Q: How does a small helical binder cover a hydrophobic patch that is ringed by charges of both signs? The target is a DUF4364 domain-containing protein from Clostridiaceae, and the binder has 64 residues.

Target sequence: MFEDTLELAENKLLLLYILHKLEFPISKNQFTEIILENNFMNYFILQQYISELISSNFVKSEQKDNKHSVSITHSGTKVLNLFINRLSIDKKDLIDKYISSNLHNIKNAISVTADYTIANKNSFIVDLKAIENDITLIDIKLNVVSNKQARDLCNKWKSSSSEIYNKIINLLTND

Starting binder: SEEEARRRVVAAEREIARQYRQMEDPRLKPALLRYVATAREAARTPQELAEALEALAALFREPQ

Computed backbone of the complex, before any changes:
């Protein structure tokens, strides 16, 4: 792997850069998912760096209802801007692309899942779920008779869940 | 004050020197020196230099 190891300071700058680009507090769990999905560092090293950034007052941690959120501080922004050129351009480009593609889900703490299992002999149970801020917004279970129909429902949910959810709510709440 | 800022610079330089001497990964030593150069080039006042060097030391501090 090219550049298998990040320098200590570059790792901390990378974390600050992500939080800076987001411009809002995110859950520690979501932040962890971003780092692991992009293979920037392992879980245990990440937790050590987050703790150190909080200790240095570059990151602020807040707890509400047993959920930890993290955000960059003014001091963290100043140190990031001072040393931003020490962070590799390839990593900055990767982060910018990832955030722009995922901003809506990150901003709303949205998890969208779709899967199906065999229910009986020629039937399937499709499970379509959307969770926001650890609250299940909707969980739809459908019985369908073909693998293709099950896959199509899952694909449609993954691509259009927000629109579908809104239409369902509107139908149920209109007089 | 300017004299307080100079004392902070000296203290930060001592901490950075300690970090440099104690680095077990030889790849980190050149990186630390590049950060020091960046801090010195960016700072226009003793206050700015103190802040830059203190932030640098925090970036290179290993977790306990």
């Amino acid at each position: 792997m090219f550049e298998d190891t990040l320098e200590l300071a570059e790792n901390k700058l990378l974390l600050l850069y992500i939080l800076h680009k987001l411009e809002f507090p995110i859950s520690k769990n979501q932040f962890t998912e971003i780092i692991l999905e992009n293979n920037f560092m392992n879980y245990f090293i990440l937790q050590q760096y987050i703790s150190e950034l909080i200790s240095s007052n570059f990151v602020k941690s807040e707890q509400k209802d047993n959920k930890h959120s993290v955000s960059i501080t003014h001091s963290g922004t100043k140190v990031l801007n001072l040393f931003i050129n020490r962070l590799s351009i390839d990593k900055k480009d990767l982060i910018d692309k990832y955030i722009s593609s995922n901003l809506h889900n990150i901003k709303n703490a949205i998890s969208v899942t779709a899967d199906y299992t065999i229910a009986n002999k020629n039937s399937f149970i499709v499970d379509l779920k959307a969770i926001e801020n650890d609250i299940t917004l909707i969980d739809i279970k459908l019985n369908v008779v073909s693998n293709k129909q099950a896959r199509d429902l899952c694909n449609k949910w993954k691509s259009s869940s927000s629109e579908i959810y809104n239409k369902i709510i509107n139908l149920l709440t209109n007089d | 004050s300017e004299e307080e800022a100079r004392r902070r610079v000296v203290a930060a330089e001592r901490e950075i020197a300690r970090q440099y001497r104690q680095m077990e990964d030889p790849r980190l030593k050149p990186a630390l020196l590049r950060y020091v150069a960046t801090a010195r080039e960016a700072a226009r006042t003793p206050q700015e230099l103190a802040e830059a060097l203190e932030a640098l030391a925090a970036l290179f501090r290993e977790p306990q």

A: It has to bury nonpolar surface while leaving nearby charges with water or a suitable partner. All structures here are computer models, and the effects on binding are predicted from them rather than measured. Each candidate is made from, and compared with, the best design so far, called the reference.

Q: What does Y35→F/T38→Q do to the starting binder?

A: It is predicted to weaken binding. In the binder's second helix, Y35 lies against target A9, L13, F83 and R86, and T38 touches F83. The pair removes the tyrosine hydroxyl and lengthens residue 38, but the candidate cannot be placed reliably, and neither mutation can be blamed alone.

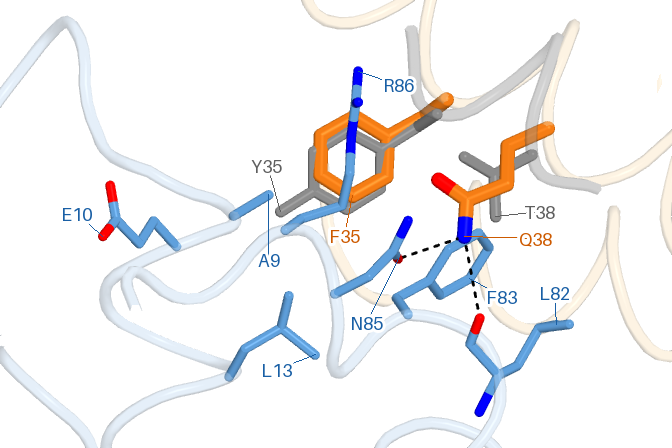
Y35→F/T38→Q near target A9, L13, F83 and R86, with old side chains gray, new ones orange and target residues blue. Throughout, dashed lines are the polar contacts of just the one model drawn; a bond that most other predictions lack is treated as absent in the text.

Q: And L59→Q, in the third helix?

A: Predicted binding is greatly reduced. Binder L59 nestles among target A9, L13, V79 and F83, while its backbone hydrogen bonds to K12. The glutamine's position is uncertain, but burying an amide among these nonpolar groups is probably costly.

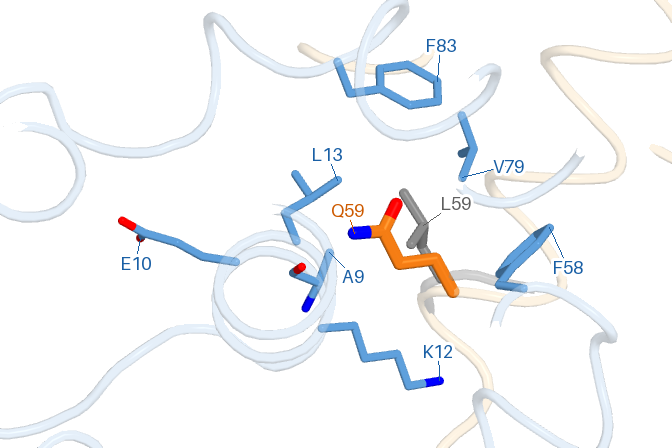
L59→Q laid onto the reference pose, with target A9, L13, V79 and F83.

Q: What about A39→L?

A: It is predicted to be very harmful. The methyl group of binder A39 already meets target F83. Leucine may simply not fit, though there is no dependable complex to confirm this.

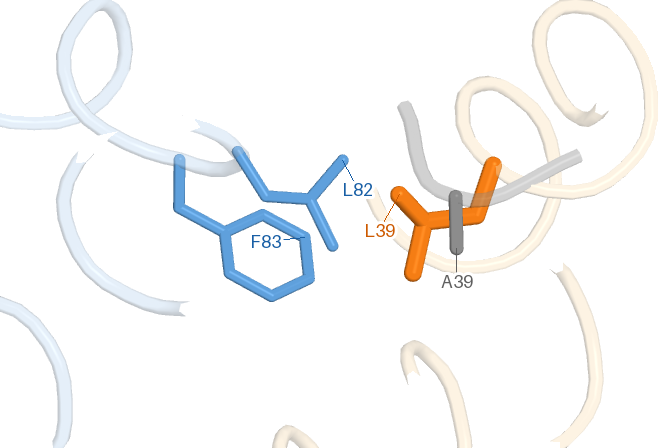
A39→L laid onto the reference pose, beside target L82 and F83.

Q: How does Y35→N/L59→F fare?

A: Predicted affinity decreases sharply. Both original residues cover target A9, L13 and F83. Asparagine offers less nonpolar surface and phenylalanine needs more room than leucine, so either could spoil the fit. The new arrangement is unresolved.

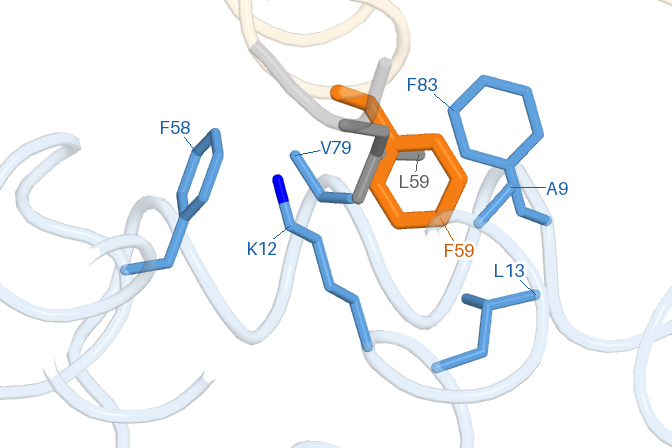
L59→F among target A9, L13, V79 and F83.

Q: What happens with A52→I/P63→Y?

A: This candidate is far less likely to bind, by the model. Binder A52 only grazes target L82 and F83, and P63, in the binder's tail, rests on target Q48. Both side chains grow, so crowding is possible, but without a trustworthy structure the cause stays open.

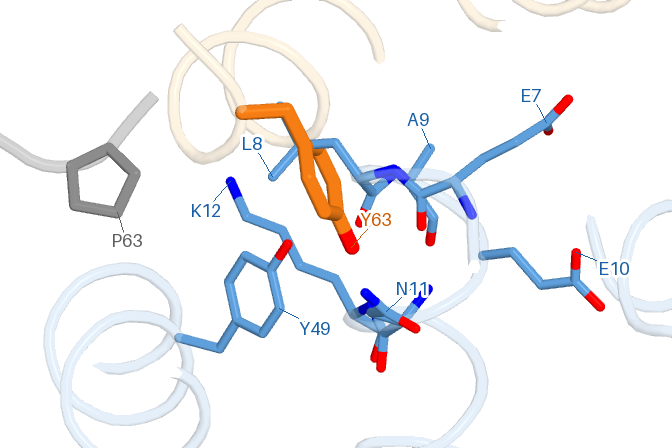
P63→Y laid onto the reference pose, near target L8, K12 and Y49.

Q: And L59→D/R61→W?

A: The pair is predicted to weaken binding severely. Aspartate brings a charge to the leucine's hydrophobic site. Tryptophan replaces an arginine that forms a salt bridge with target E52 and a hydrogen bond with target S56. Either change could matter, and the new contacts are unknown.

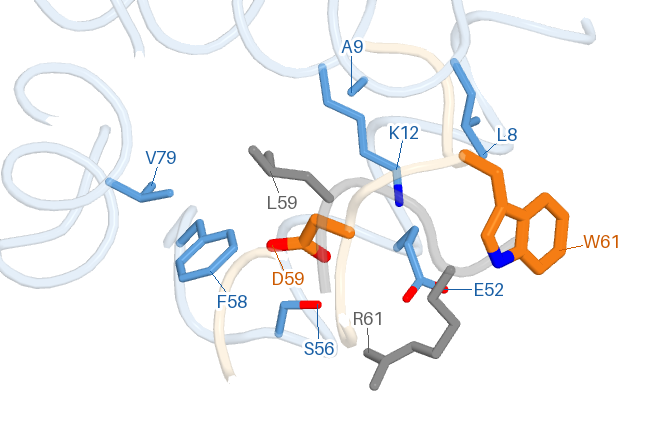
L59→D/R61→W laid onto the reference pose, with target A9, E52, S56 and V79.

Q: What does R34→Y do?

A: Predicted binding is reduced. Binder R34, in the second helix, pairs with target E7 but also presses against the positively charged target R86. Tyrosine, which the model cannot place with confidence, presumably gives up the salt bridge without gaining enough in return.

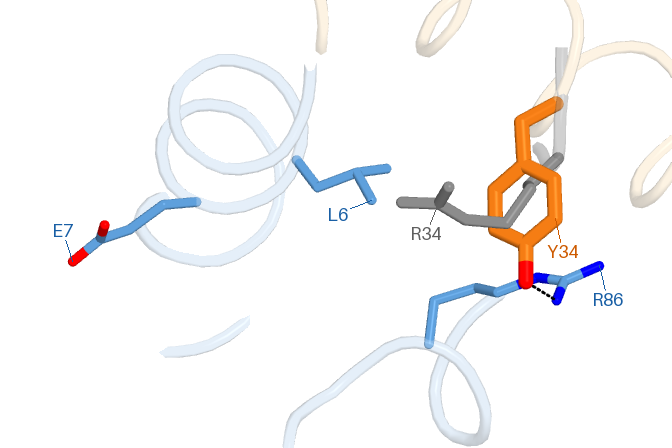
R34→Y beside target L6, E7 and R86.

Q: What about F60→R?

A: Predicted affinity decreases greatly. Binder F60 sits against target A9 at the end of the third helix. A charged side chain is probably a poor partner for that methyl group, although no clear binding mode emerges.

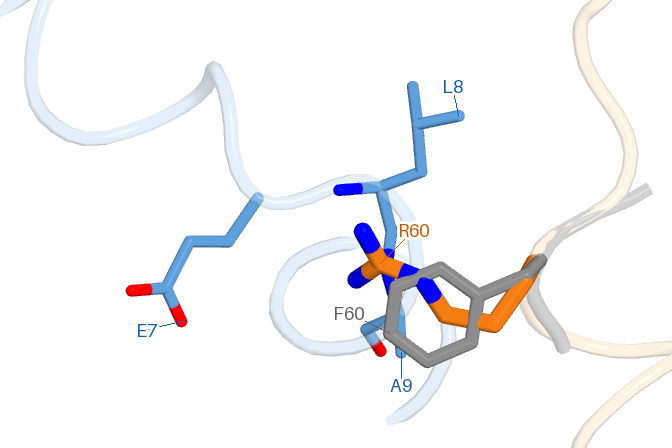
F60→R near target E7, L8 and A9.

Q: And R34→D?

A: It is predicted to strengthen binding greatly, and this candidate becomes the reference. Aspartate forms a salt bridge with target R86, turning repulsion into attraction. The bridge to target E7 is lost, as are the contacts of binder R27 with target T5 and binder A31 with E7. Since neutral tyrosine does not help, the gain likely needs the opposite charge, beyond just removing the arginine.

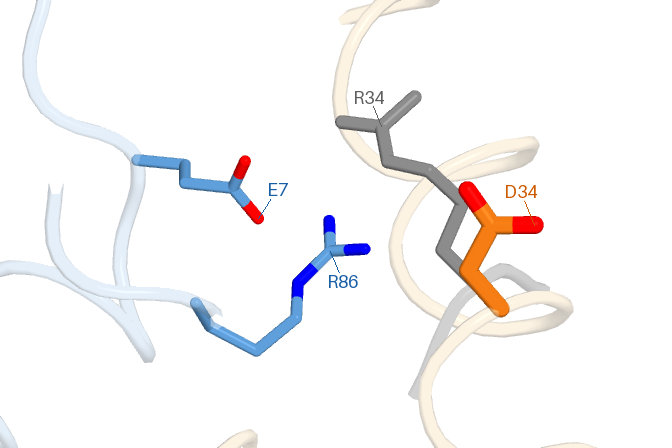
R34→D with target E7 and R86.

Q: With D34 in place, what does A58→W do?

A: It is predicted to be harmful. Binder A58 touches target F58 and hydrogen bonds to K12 through its backbone. Tryptophan keeps both interactions, spreads over target K12, L53 and S56, and hydrogen bonds to S56. Contacts shift at the rim, however, and binder Y35 loses touch with target A9 and L13. The large ring may gain local contact at the expense of central packing.

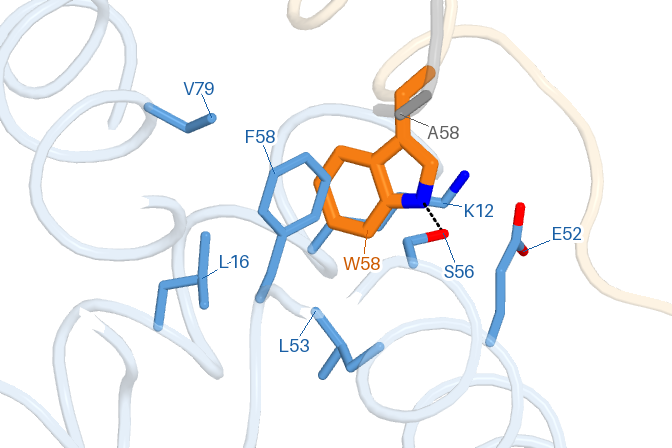
A58→W among target K12, L53, S56 and F58.

Q: How about L59→I/R61→Y?

A: Predicted binding is much reduced. Isoleucine branches closer to the backbone than leucine, which may not suit the hydrophobic patch, and tyrosine cannot reproduce the arginine's salt bridge to target E52. The candidate has no reliable placement, and the two effects cannot be separated.

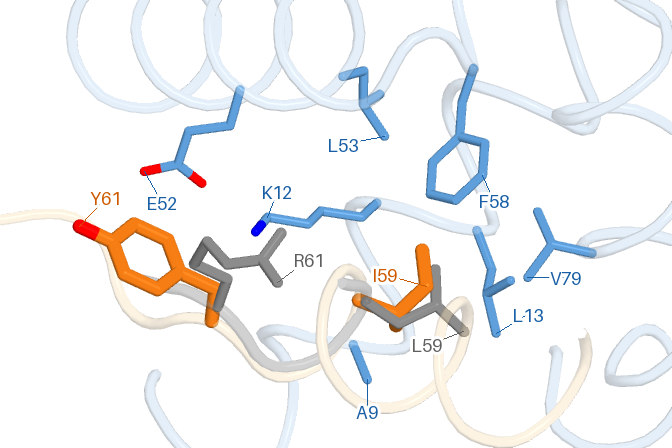
L59→I/R61→Y near target A9, L13, E52 and V79.

Q: And Y35→Q alone?

A: By the model, it makes the design far less likely to bind. Glutamine's contacts are uncertain, but it lacks the broad ring that binder Y35 lays against target A9, L13, F83 and R86. That packing therefore seems important.

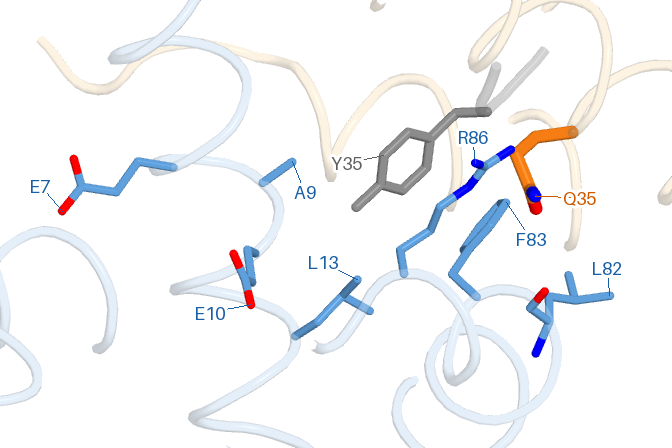
Y35→Q with target A9, L13, F83 and R86.

Q: What does L56→V do?

A: Predicted affinity increases, so V56 joins D34 in the reference. Like leucine, the smaller valine touches target F83 from the third helix. Elsewhere, binder L28 leaves target E7, and binder L59 loses its backbone hydrogen bond to target K12. These contacts do not explain the gain.

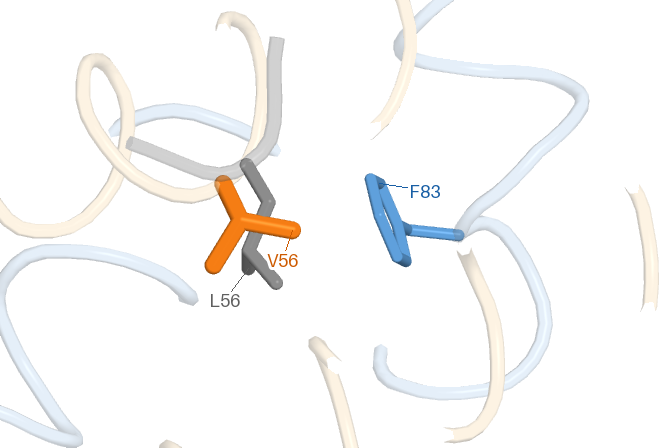
L56→V beside target F83.

Q: What about Y35→W/F60→L?

A: Together they are predicted to weaken binding substantially. Each new residue meets the same target partners as the old one, and binder T38 gains a hydrogen bond to target R86. But binder L59 parts from target A9, and binder R61 loses its packing with target E52 and its hydrogen bond to S56. The altered sizes may shift how the third helix and tail sit.

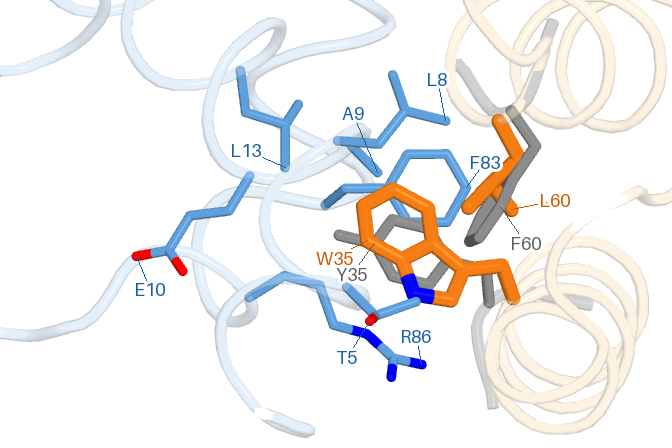
Y35→W/F60→L near target A9, L13, F83 and R86.

Q: And R61→P?

A: It is predicted to be highly harmful. In the reference, binder R61 lies along target E52 and hydrogen bonds to S56 and, through its backbone, K12. Proline touches only target L8, and binder P63 comes away from target Q48 and Y49. The rigid ring probably redirects the tail.

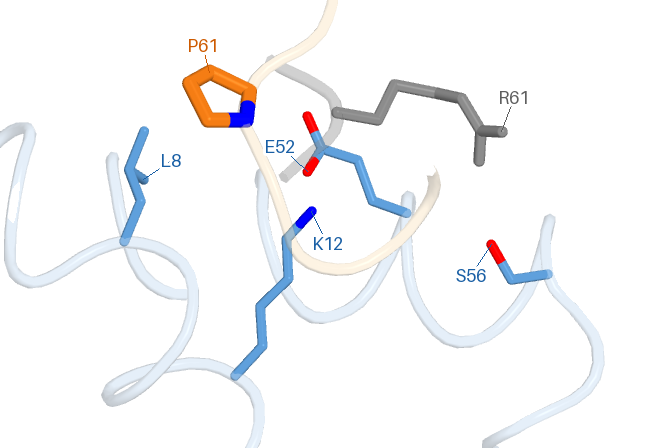
R61→P with target L8, K12, E52 and S56.

Q: How does A31→L/T38→Q fare?

A: Predicted binding is greatly improved, and both mutations are kept. Binder residue 31 only brushes target L6 and R86, before and after. Q38 retains the threonine's contact with target F83 and adds hydrogen bonds to N85, R86 and the backbone of L82. Binder D34 also gains a backbone hydrogen bond to R86. This network is a plausible cause, but neither mutation appears alone, and T38→Q is also part of the earlier, unfavorable pair with Y35→F.

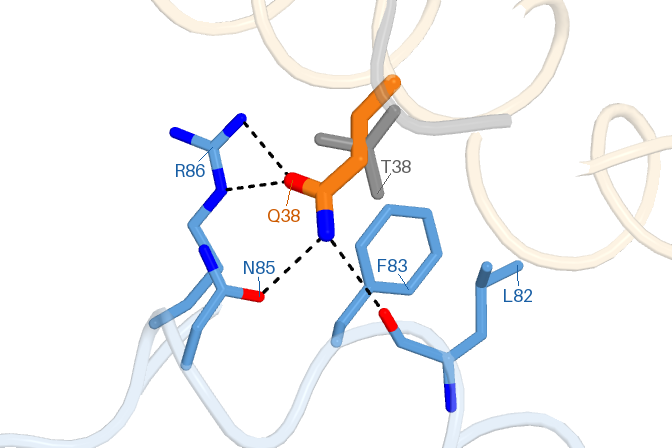
T38→Q among target L82, F83, N85 and R86.

Q: Which design is best overall?

A: The one carrying A31→L/R34→D/T38→Q/L56→V. Its predicted binding is far better than the starting binder's, and its interface is modelled with confidence.

Final binder: SEEEARRRVVAAEREIARQYRQMEDPRLKPLLLDYVAQAREAARTPQELAEALEAVAALFREPQ

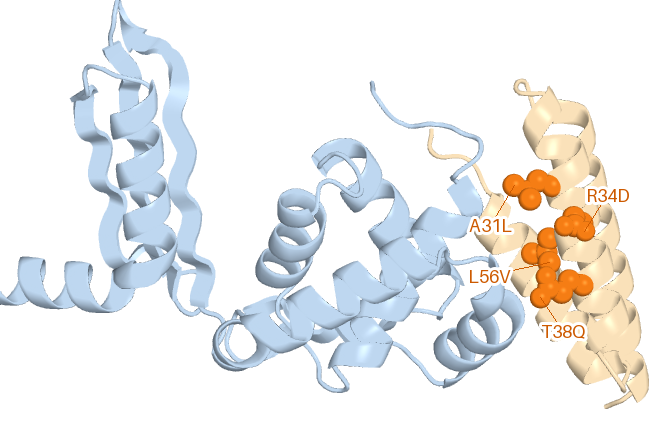
The whole final complex, with the target pale blue, the binder pale orange and the side chains that differ from the start as orange spheres.

Q: So what does this target want from a binder?

A: The predictions favor closely fitted nonpolar side chains over target A9, L13, V79 and F83. On the binder, that means tyrosine at 35, leucine at 59 and phenylalanine at 60, with small alanine at 39 and compact valine at 56. At the edges, they favor aspartate at 34 facing target R86, glutamine at 38 (alongside leucine at 31) for hydrogen bonding, and arginine retained at 61 near target K12 and E52. They disfavor polar or charged replacements at binder positions 35, 59 and 60, extra bulk at 39 or 58, and proline at 61.